Tuning a minibinder against a Rhodobacterales thioredoxin

The target is a thiol-disulfide isomerase/thioredoxin from Rhodobacterales: MRWFISVVLYTALVLGANAQGADPAAIAQLREGSMRKLTLAESPQPVPQVAFTDAQGRELHLGDWSGKHVLVNFWATWCAPCRKELPALDALNRDLGGETFEVVTIAVGRNPLPAIERLFSELGVEHLPVYLDTRMELARAMGVLGLPVTVILDPQGREIARMTGDAEWDSDSARAIVAALTADADSAVQAPE

The starting design, and first lead, is a 92-residue minibinder: SLSDEEKREKLMEVVDKFIAFRKANPDLDAEDVINDFYAKAADKVIELSGNPRHWMKLAMVQDEFYDLVEAGDFDGARELMKKVFKKFEKVR

Backbone model:
């Protein structure tokens, strides 16, 4: 009798977390400092499947990251606040990147690879792959009106949060938000079979 | 507040300062000095217009501007930016 009650409570807690995904109210309470600019969607929103490229010119789409949360950052080498936050994005991807989370920085407009590589060397950026939206087609389709803009995608490739402007992405607040998002993804993968 | 013509004049001051700097410093890395110009121009556009869609129009001509500056066609580069900044008046 008591064993069945404990199993039901455990199962209900796991199922509850999986059924709703990331709870926006819970994520909202984790926002501190610059992270208070993070706008949470009331429901996940589809994103356009517009092509961009890697450094070798291979065509990619945001849906190629399905299965993990993705922090998509739109930036440019000539964007001063973008450059200021790159080291924090690098640290976030170094420490939390993997099978459940990834930082994807997409350079918008003209950004010659030697200029990006020199900038990354100067800033000590070592954990951010280079992606390019040279024609600005993805940025335009996603409503990116200024730089930087950061968009958080769920494992289904849908937008769940957005920030306009730079932030301390290496802060305790940012890390707590990513941890909370990826804990829900882990729960969903391991939901009752 | 500044008129549209006064805003355009202030934006062209950024362009003219860059052209003078580039003429005086032809051996500096073109990518670095042009990227610095774009950072200053983008910040000034946002300051003066308050419309972030204007940075998209500035970004759309980056390749043409780079090519003109690298070719030493500073009159062409100036005219390109004048045309871009004139469009800010007509975008709603």
């Amino acid at each position: 009798m008591r064993w069945f009650i404990s199993v039901v409570l455990y199962t209900a807690l796991v199922l509850g977390a999986n059924a709703q995904g990331a709870d926006p109210a819970a994520i909202a309470q984790l926002r501190e400092g610059s992270m208070r600019k993070l706008t949470l969607a009331e429901s996940p929103q589809p994103v356009p499947q517009v092509a961009f490229t890697d450094a070798q010119g291979r065509e990619l789409h945001l849906g190629d990251w399905s299965g993990k949360h993705v922090l998509v950052n739109f930036w440019a080498t000539w964007c001063a606040p973008c450059r200021k936050e790159l080291p924090a994005l690098d640290a976030l991807n170094r420490d939390l990147g993997g099978e459940t989370f990834e930082v994807v920085t997409i350079a918008v407009g003209r950004n010659p690879l030697p200029a990006i590589e020199r900038l990354f060397s100067e800033l000590g950026v070592e954990h951010l792959p280079v992606y390019l939206d040279t024609r600005m087609e993805l940025a335009r389709a996603m409503g990116v009106l200024g730089l930087p803009v950061t968009v958080i995608l769920d494992p289904q490739g849908r937008e769940i949060a957005r920030m306009t402007g730079d932030a301390e992405w290496d802060s305790d607040s940012a890390r707590a938000i990513v941890a909370a998002l990826t804990a829900d993804a882990d729960s969903a993968v391991q939901a009752p079979e | 507040s500044l008129s549209d013509e006064e805003k355009r004049e202030k934006l062209m001051e950024v362009v003219d300062k860059f052209i003078a700097f580039r003429k005086a410093n032809p051996d500096l890395d073109a990518e670095d000095v042009i990227n610095d110009f774009y950072a200053k121009a983008a910040d000034k556009v946002i300051e003066l217009s308050g419309n972030p869609r204007h940075w998209m129009k500035l970004a759309m001509v980056q390749d043409e501007f780079y090519d003109l500056v690298e070719a030493g066609d500073f009159d062409g580069a100036r005219e390109l930016m004048k045309k871009v900044f004139k469009k800010f008046e007509k975008v709603r």

The site consists mostly of target loops. Target Trp78, beside the Cys79-Ala80-Pro81-Cys82 motif, meets binder helices 2 and 3. Target Met136 and the Leu145-Gly146-Leu147 loop offer helix 3 a largely nonpolar surface, while target Arg110 is surrounded by binder Glu31, Gln62, Asp63 and Tyr66.

Each candidate carries one or more binder mutations made on the current lead. All structures and changes in binding described here are predicted, not measured.

1. In the Asp63Lys variant, predicted recognition of the target is poorer than in the current lead. Asp63, on helix 3, forms a salt bridge with target Arg110, and with lysine the binder cannot be placed reliably. Putting a positive charge beside the arginine probably turns attraction into repulsion. Aspartate stays.

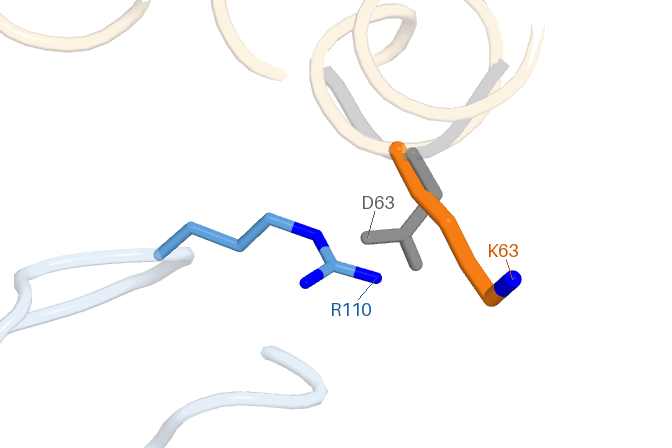
Asp63Lys near target Arg110, with the old binder overlaid on the new pose, the old side chain in gray, the new one in orange and the target in blue. Throughout, dashed lines are the polar contacts of just the one model drawn; the text counts only contacts that most of the models share.

2. The bottom line on Gln62Ala is poorer predicted binding. Gln62, on helix 3, lies against target Trp78 and Arg110 and hydrogen-bonds to the Arg110 backbone. A methyl group offers neither that reach nor that bond, a likely cause, although the variant yields no trustworthy pose. The lead is unchanged.

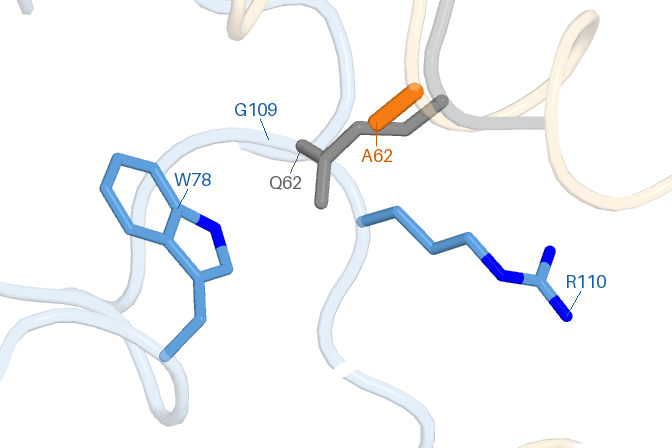
Gln62Ala with target Trp78, Gly109 and Arg110.

3. In the Glu31Arg variant, recognition is expected to be poorer. Glu31, on helix 2, pairs with target Arg110 and touches Pro112. The modelled position of the variant is uncertain, but a clash of like charges with Arg110 is plausible. Glutamate is retained.

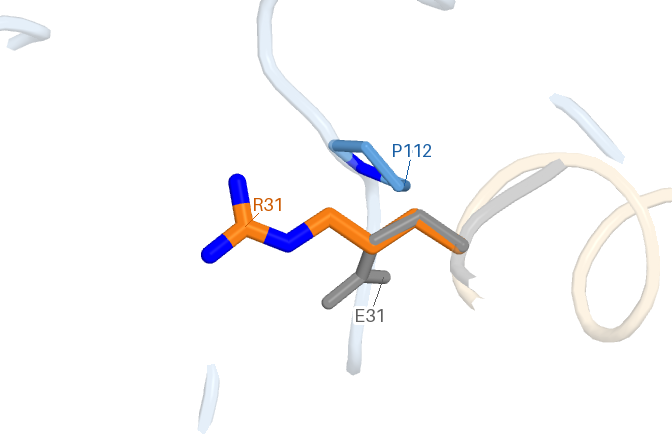
Glu31Arg near target Pro112, with the old binder overlaid on the new pose.

4. When binding is computed for Ala42Ser, the result is a gain over the current lead. Both side chains rest against target Trp78 from helix 2, so the contacts do not explain the difference. Serine stays small while adding a hydroxyl, which may suit the nearby loop backbone. This candidate becomes the lead.

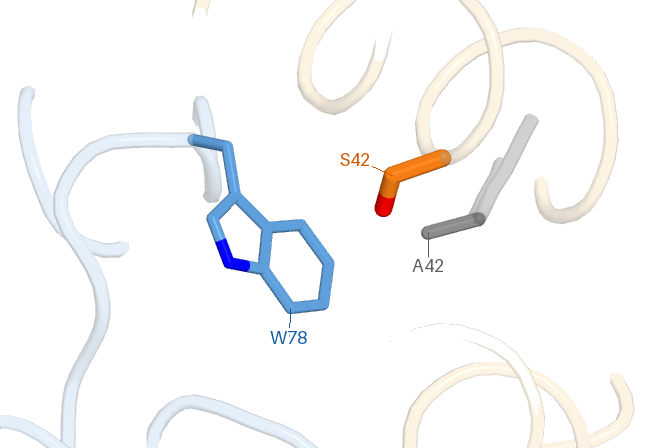
Ala42Ser beside target Trp78.

5. In the variant combining Pro52Glu and Trp55Tyr, predicted recognition is greatly improved over the current lead. On helix 3, Trp55 contacts target Trp78, Gly146 and Leu147; tyrosine keeps Trp78 and Leu147 and reaches Cys79 and Pro81. Position 52 only grazes the target loop around Leu145, before and after. Binder Arg53 now meets target Leu145, and binder Met56 meets target Val108 and Gly146. The smaller ring may let the helix settle more snugly, but neither mutation can be credited alone. Both are carried forward.

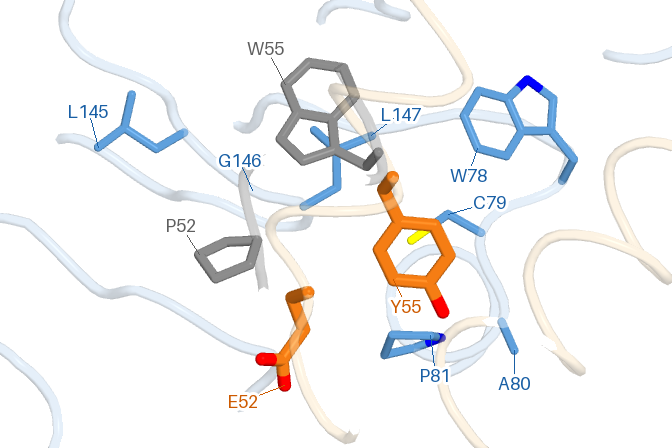
Trp55Tyr and Pro52Glu with target Trp78 through Pro81 and Leu145 through Leu147.

6. For Ala39Leu, the verdict is weaker predicted binding. On helix 2, leucine keeps alanine's contact with target Trp78 and adds Arg83, while binder Met56 and Ala59 gain target Val144 and Met136, respectively. These additions leave the loss unexplained, a reminder that more contact need not mean a better fit. Alanine stays.

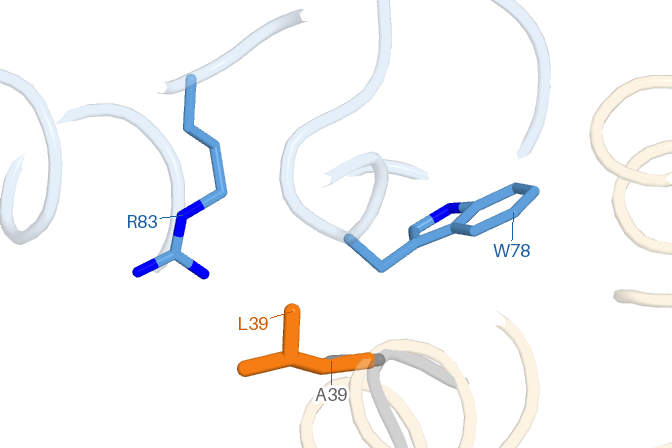
Ala39Leu with target Trp78 and Arg83.

7. In the Tyr55Asn variant, modelled recognition is poorer. Asparagine still touches target Trp78 and Leu147 and adds a hydrogen bond to the Leu147 backbone, but it gives up Cys79 and Pro81. Binder Ser42 also loses a hydrogen bond that it makes in the lead to the target Trp78 backbone. The new bond and some added packing elsewhere apparently cannot replace the ring, so tyrosine remains.

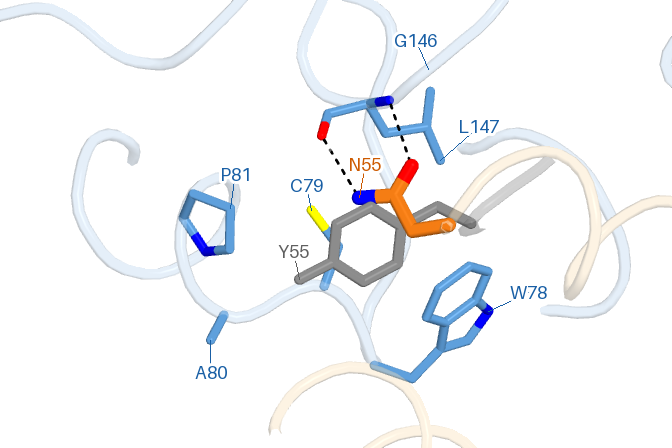
Tyr55Asn with target Trp78 through Pro81, Gly146 and Leu147.

8. Binding is next computed for Tyr55Val, and the result is a large loss relative to the current lead. Of tyrosine's target partners, valine keeps only Trp78. Binder Leu58 also parts from that tryptophan, and binder Met56 from target Val108. Being hydrophobic seems insufficient when the side chain is too short to span this surface. The candidate is dropped.

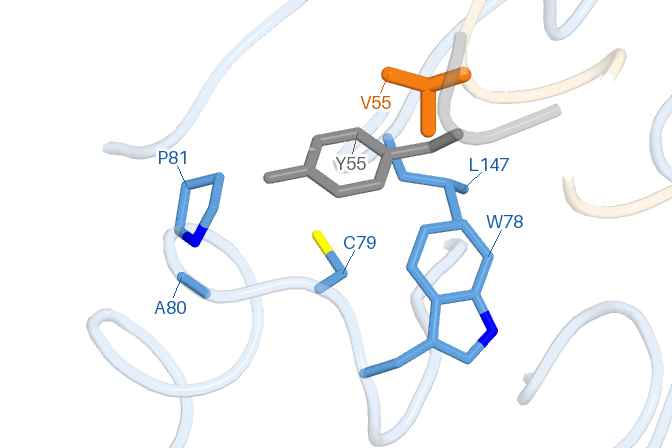
Tyr55Val with target Trp78 through Pro81 and Leu147.

9. In the Asn35Thr variant, predicted recognition falls below that of the current lead. Asn35, on helix 2, hydrogen-bonds to target Thr77, whereas threonine merely brushes Thr77 and Trp78. Although polar, it is probably too short to make the same bond. Asparagine is kept.

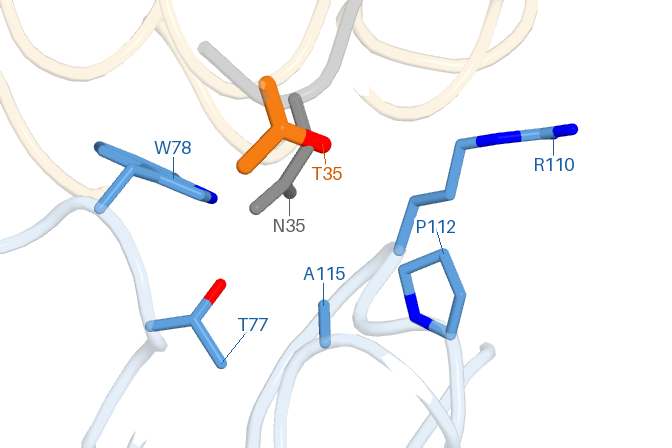
Asn35Thr with target Thr77, Trp78, Arg110, Pro112 and Ala115.

10. The bottom line on Tyr55Pro with Met60Lys is far poorer predicted binding. Lys60 contacts target Met136 as methionine does, but Pro55 only skims target Trp78, Leu145 and Gly146. Binder Arg53 and Leu58 lose their hold on target Leu145 and Trp78, respectively. Proline removes the aromatic ring and may distort helix 3, though its effect cannot be separated from that of lysine. Neither is adopted.

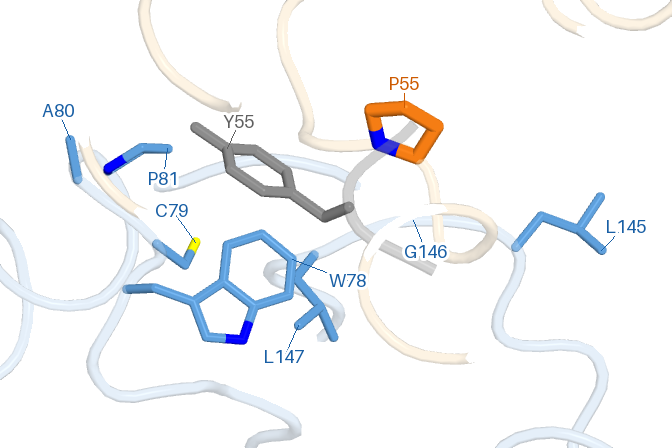
Tyr55Pro with target Trp78 through Pro81 and Leu145 through Leu147.

11. In the Ala59Trp variant, recognition is predicted to be much poorer. Ala59, on helix 3, sits against target Trp78. Tryptophan also reaches target Val108, Met136 and Val144 through Leu147, but the binder shifts. Despite new polar bonds elsewhere, binder Arg53 and Met56 lose packing, and binder Glu52 approaches the like-charged target Asp166. The bulky ring seems to lever the binder out of position, and the lead stands.

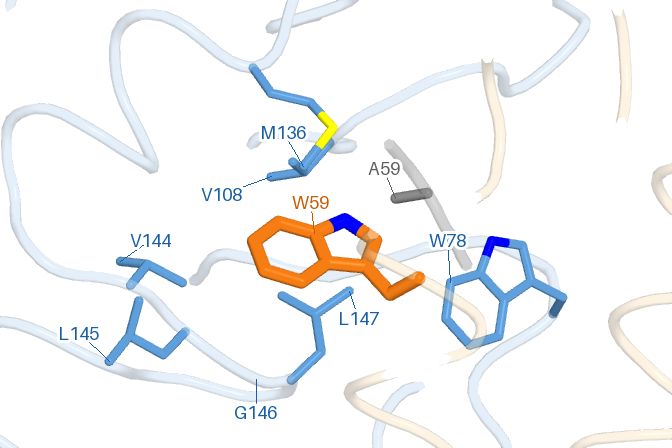
Ala59Trp with target Trp78, Val108, Met136 and Val144 through Leu147.

12. For Ile46Asp, computed binding shows a large gain over the current lead. Ile46, on helix 2, makes no consistent contact, whereas aspartate rests on target Ala80. Binder Ser42 gains a hydrogen bond to the Ala80 backbone, binder Asp43 a salt bridge with target Arg83, and binder Glu52 a backbone-to-backbone hydrogen bond with target Leu147. Some packing on target Pro112, Val108 and Met136 is lost. Ala80 lies at the start of a target helix, where a negative charge is often favorable, which may explain the gain. This is the new lead.

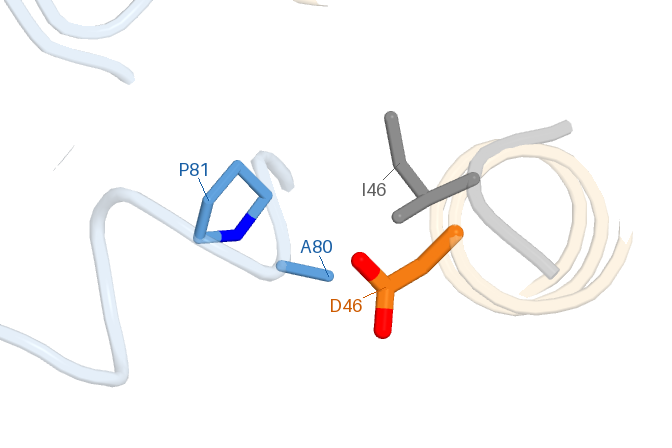
Ile46Asp with target Ala80 and Pro81, with the old binder overlaid on the new pose.

13. In the Ala59Tyr variant, predicted recognition is far poorer than in the current lead. Tyrosine keeps alanine's contacts with target Trp78 and Met136 and adds Val108 and Gly109. However, binder Tyr55 loses target Leu147, binder Arg53 loses Leu145, and binder Glu52 trades Gly165 for Gly146. As with tryptophan, bulk here appears to unseat the neighbors. Alanine stays.

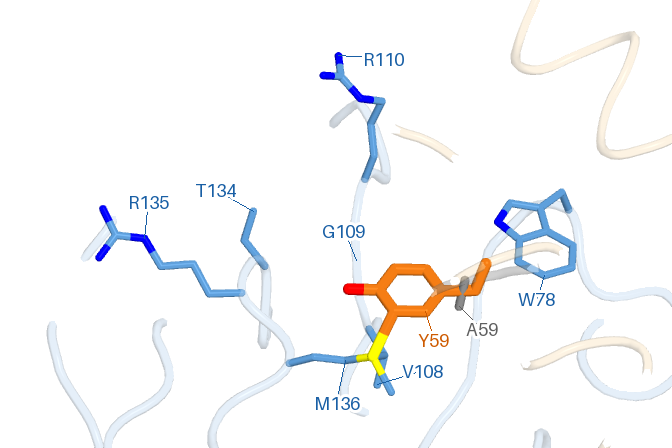
Ala59Tyr with target residues including Trp78, Val108, Gly109 and Met136.

14. The upshot of Asp63Gln is that predicted binding is essentially unaffected. The salt bridge to target Arg110 gives way to a hydrogen bond and packing with the same residue, while binder Glu52 and Arg53 shed some contacts. Read alongside Asp63Lys, this suggests that the position needs a compatible polar partner for arginine, not necessarily a charged one. The lead keeps aspartate.

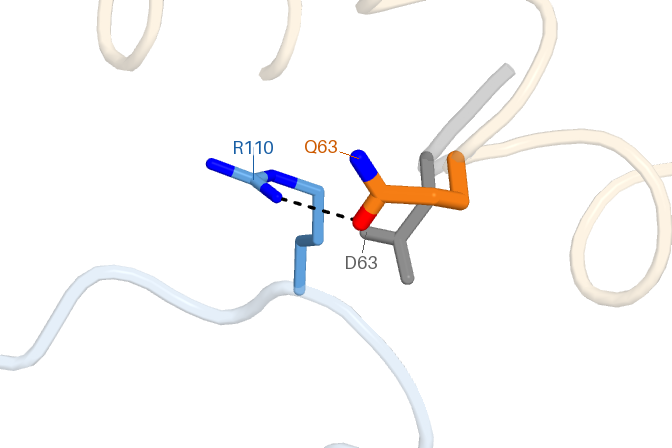
Asp63Gln beside target Arg110.

15. In the Tyr66Glu variant, expected recognition is poorer. Tyr66, on helix 3, lies against target Arg110. Glutamate forms a salt bridge there instead, but binder Glu31 loses its own bridge to that arginine. The mutation thus seems to swap one ion pair for another while sacrificing the ring's packing. It is set aside.

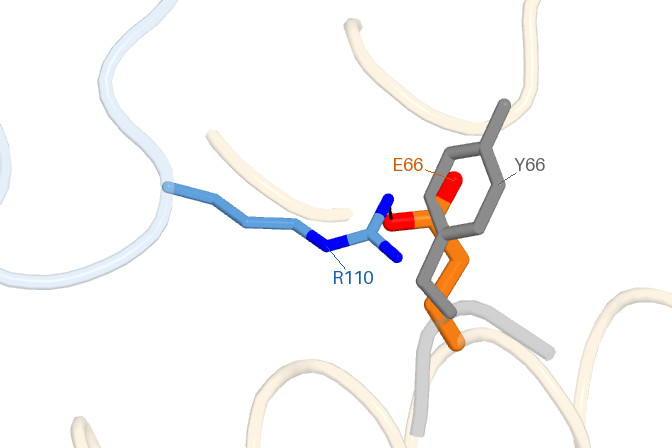
Tyr66Glu beside target Arg110.

The best design is candidate 12, which carries Ala42Ser, Ile46Asp, Pro52Glu and Trp55Tyr. It is predicted to bind far better than the start, with a confidently modelled interface. Its sequence is: SLSDEEKREKLMEVVDKFIAFRKANPDLDAEDVINDFYAKASDKVDELSGNERHYMKLAMVQDEFYDLVEAGDFDGARELMKKVFKKFEKVR

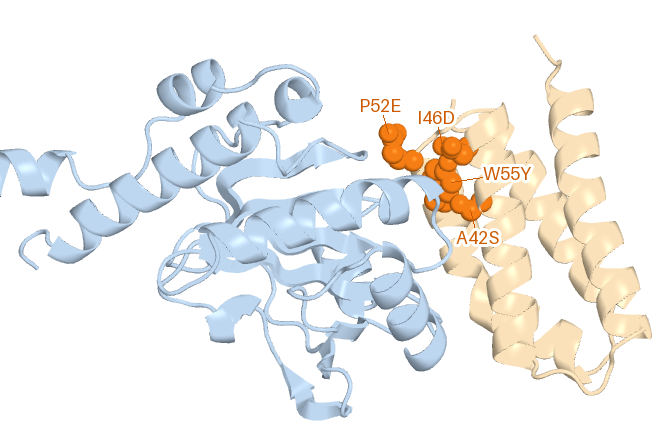
The final complex, with the target in pale blue, the binder in pale orange and the side chains that differ from the start as orange spheres.

Around target Trp78 and the cysteine motif, the predictions favor a binder with tyrosine at 55, alanine at 39 and 59, and serine at 42. They also favor Asn35 for its bond to target Thr77, and Asp46 against target Ala80, with binder Asp43 pairing with target Arg83. Binder Glu52, Arg53 and Met56 cover the target's Leu145 to Leu147 loop, though none is tested alone. Around target Arg110, the preferred binder residues are an acid at 31, glutamine at 62, aspartate or glutamine at 63, and tyrosine at 66. The models argue against positive charges at 31 or 63, shorter side chains at 35 or 62, loss of the aromatic ring at 55 or 66, and bulk at 39 or especially 59, even when it adds contacts.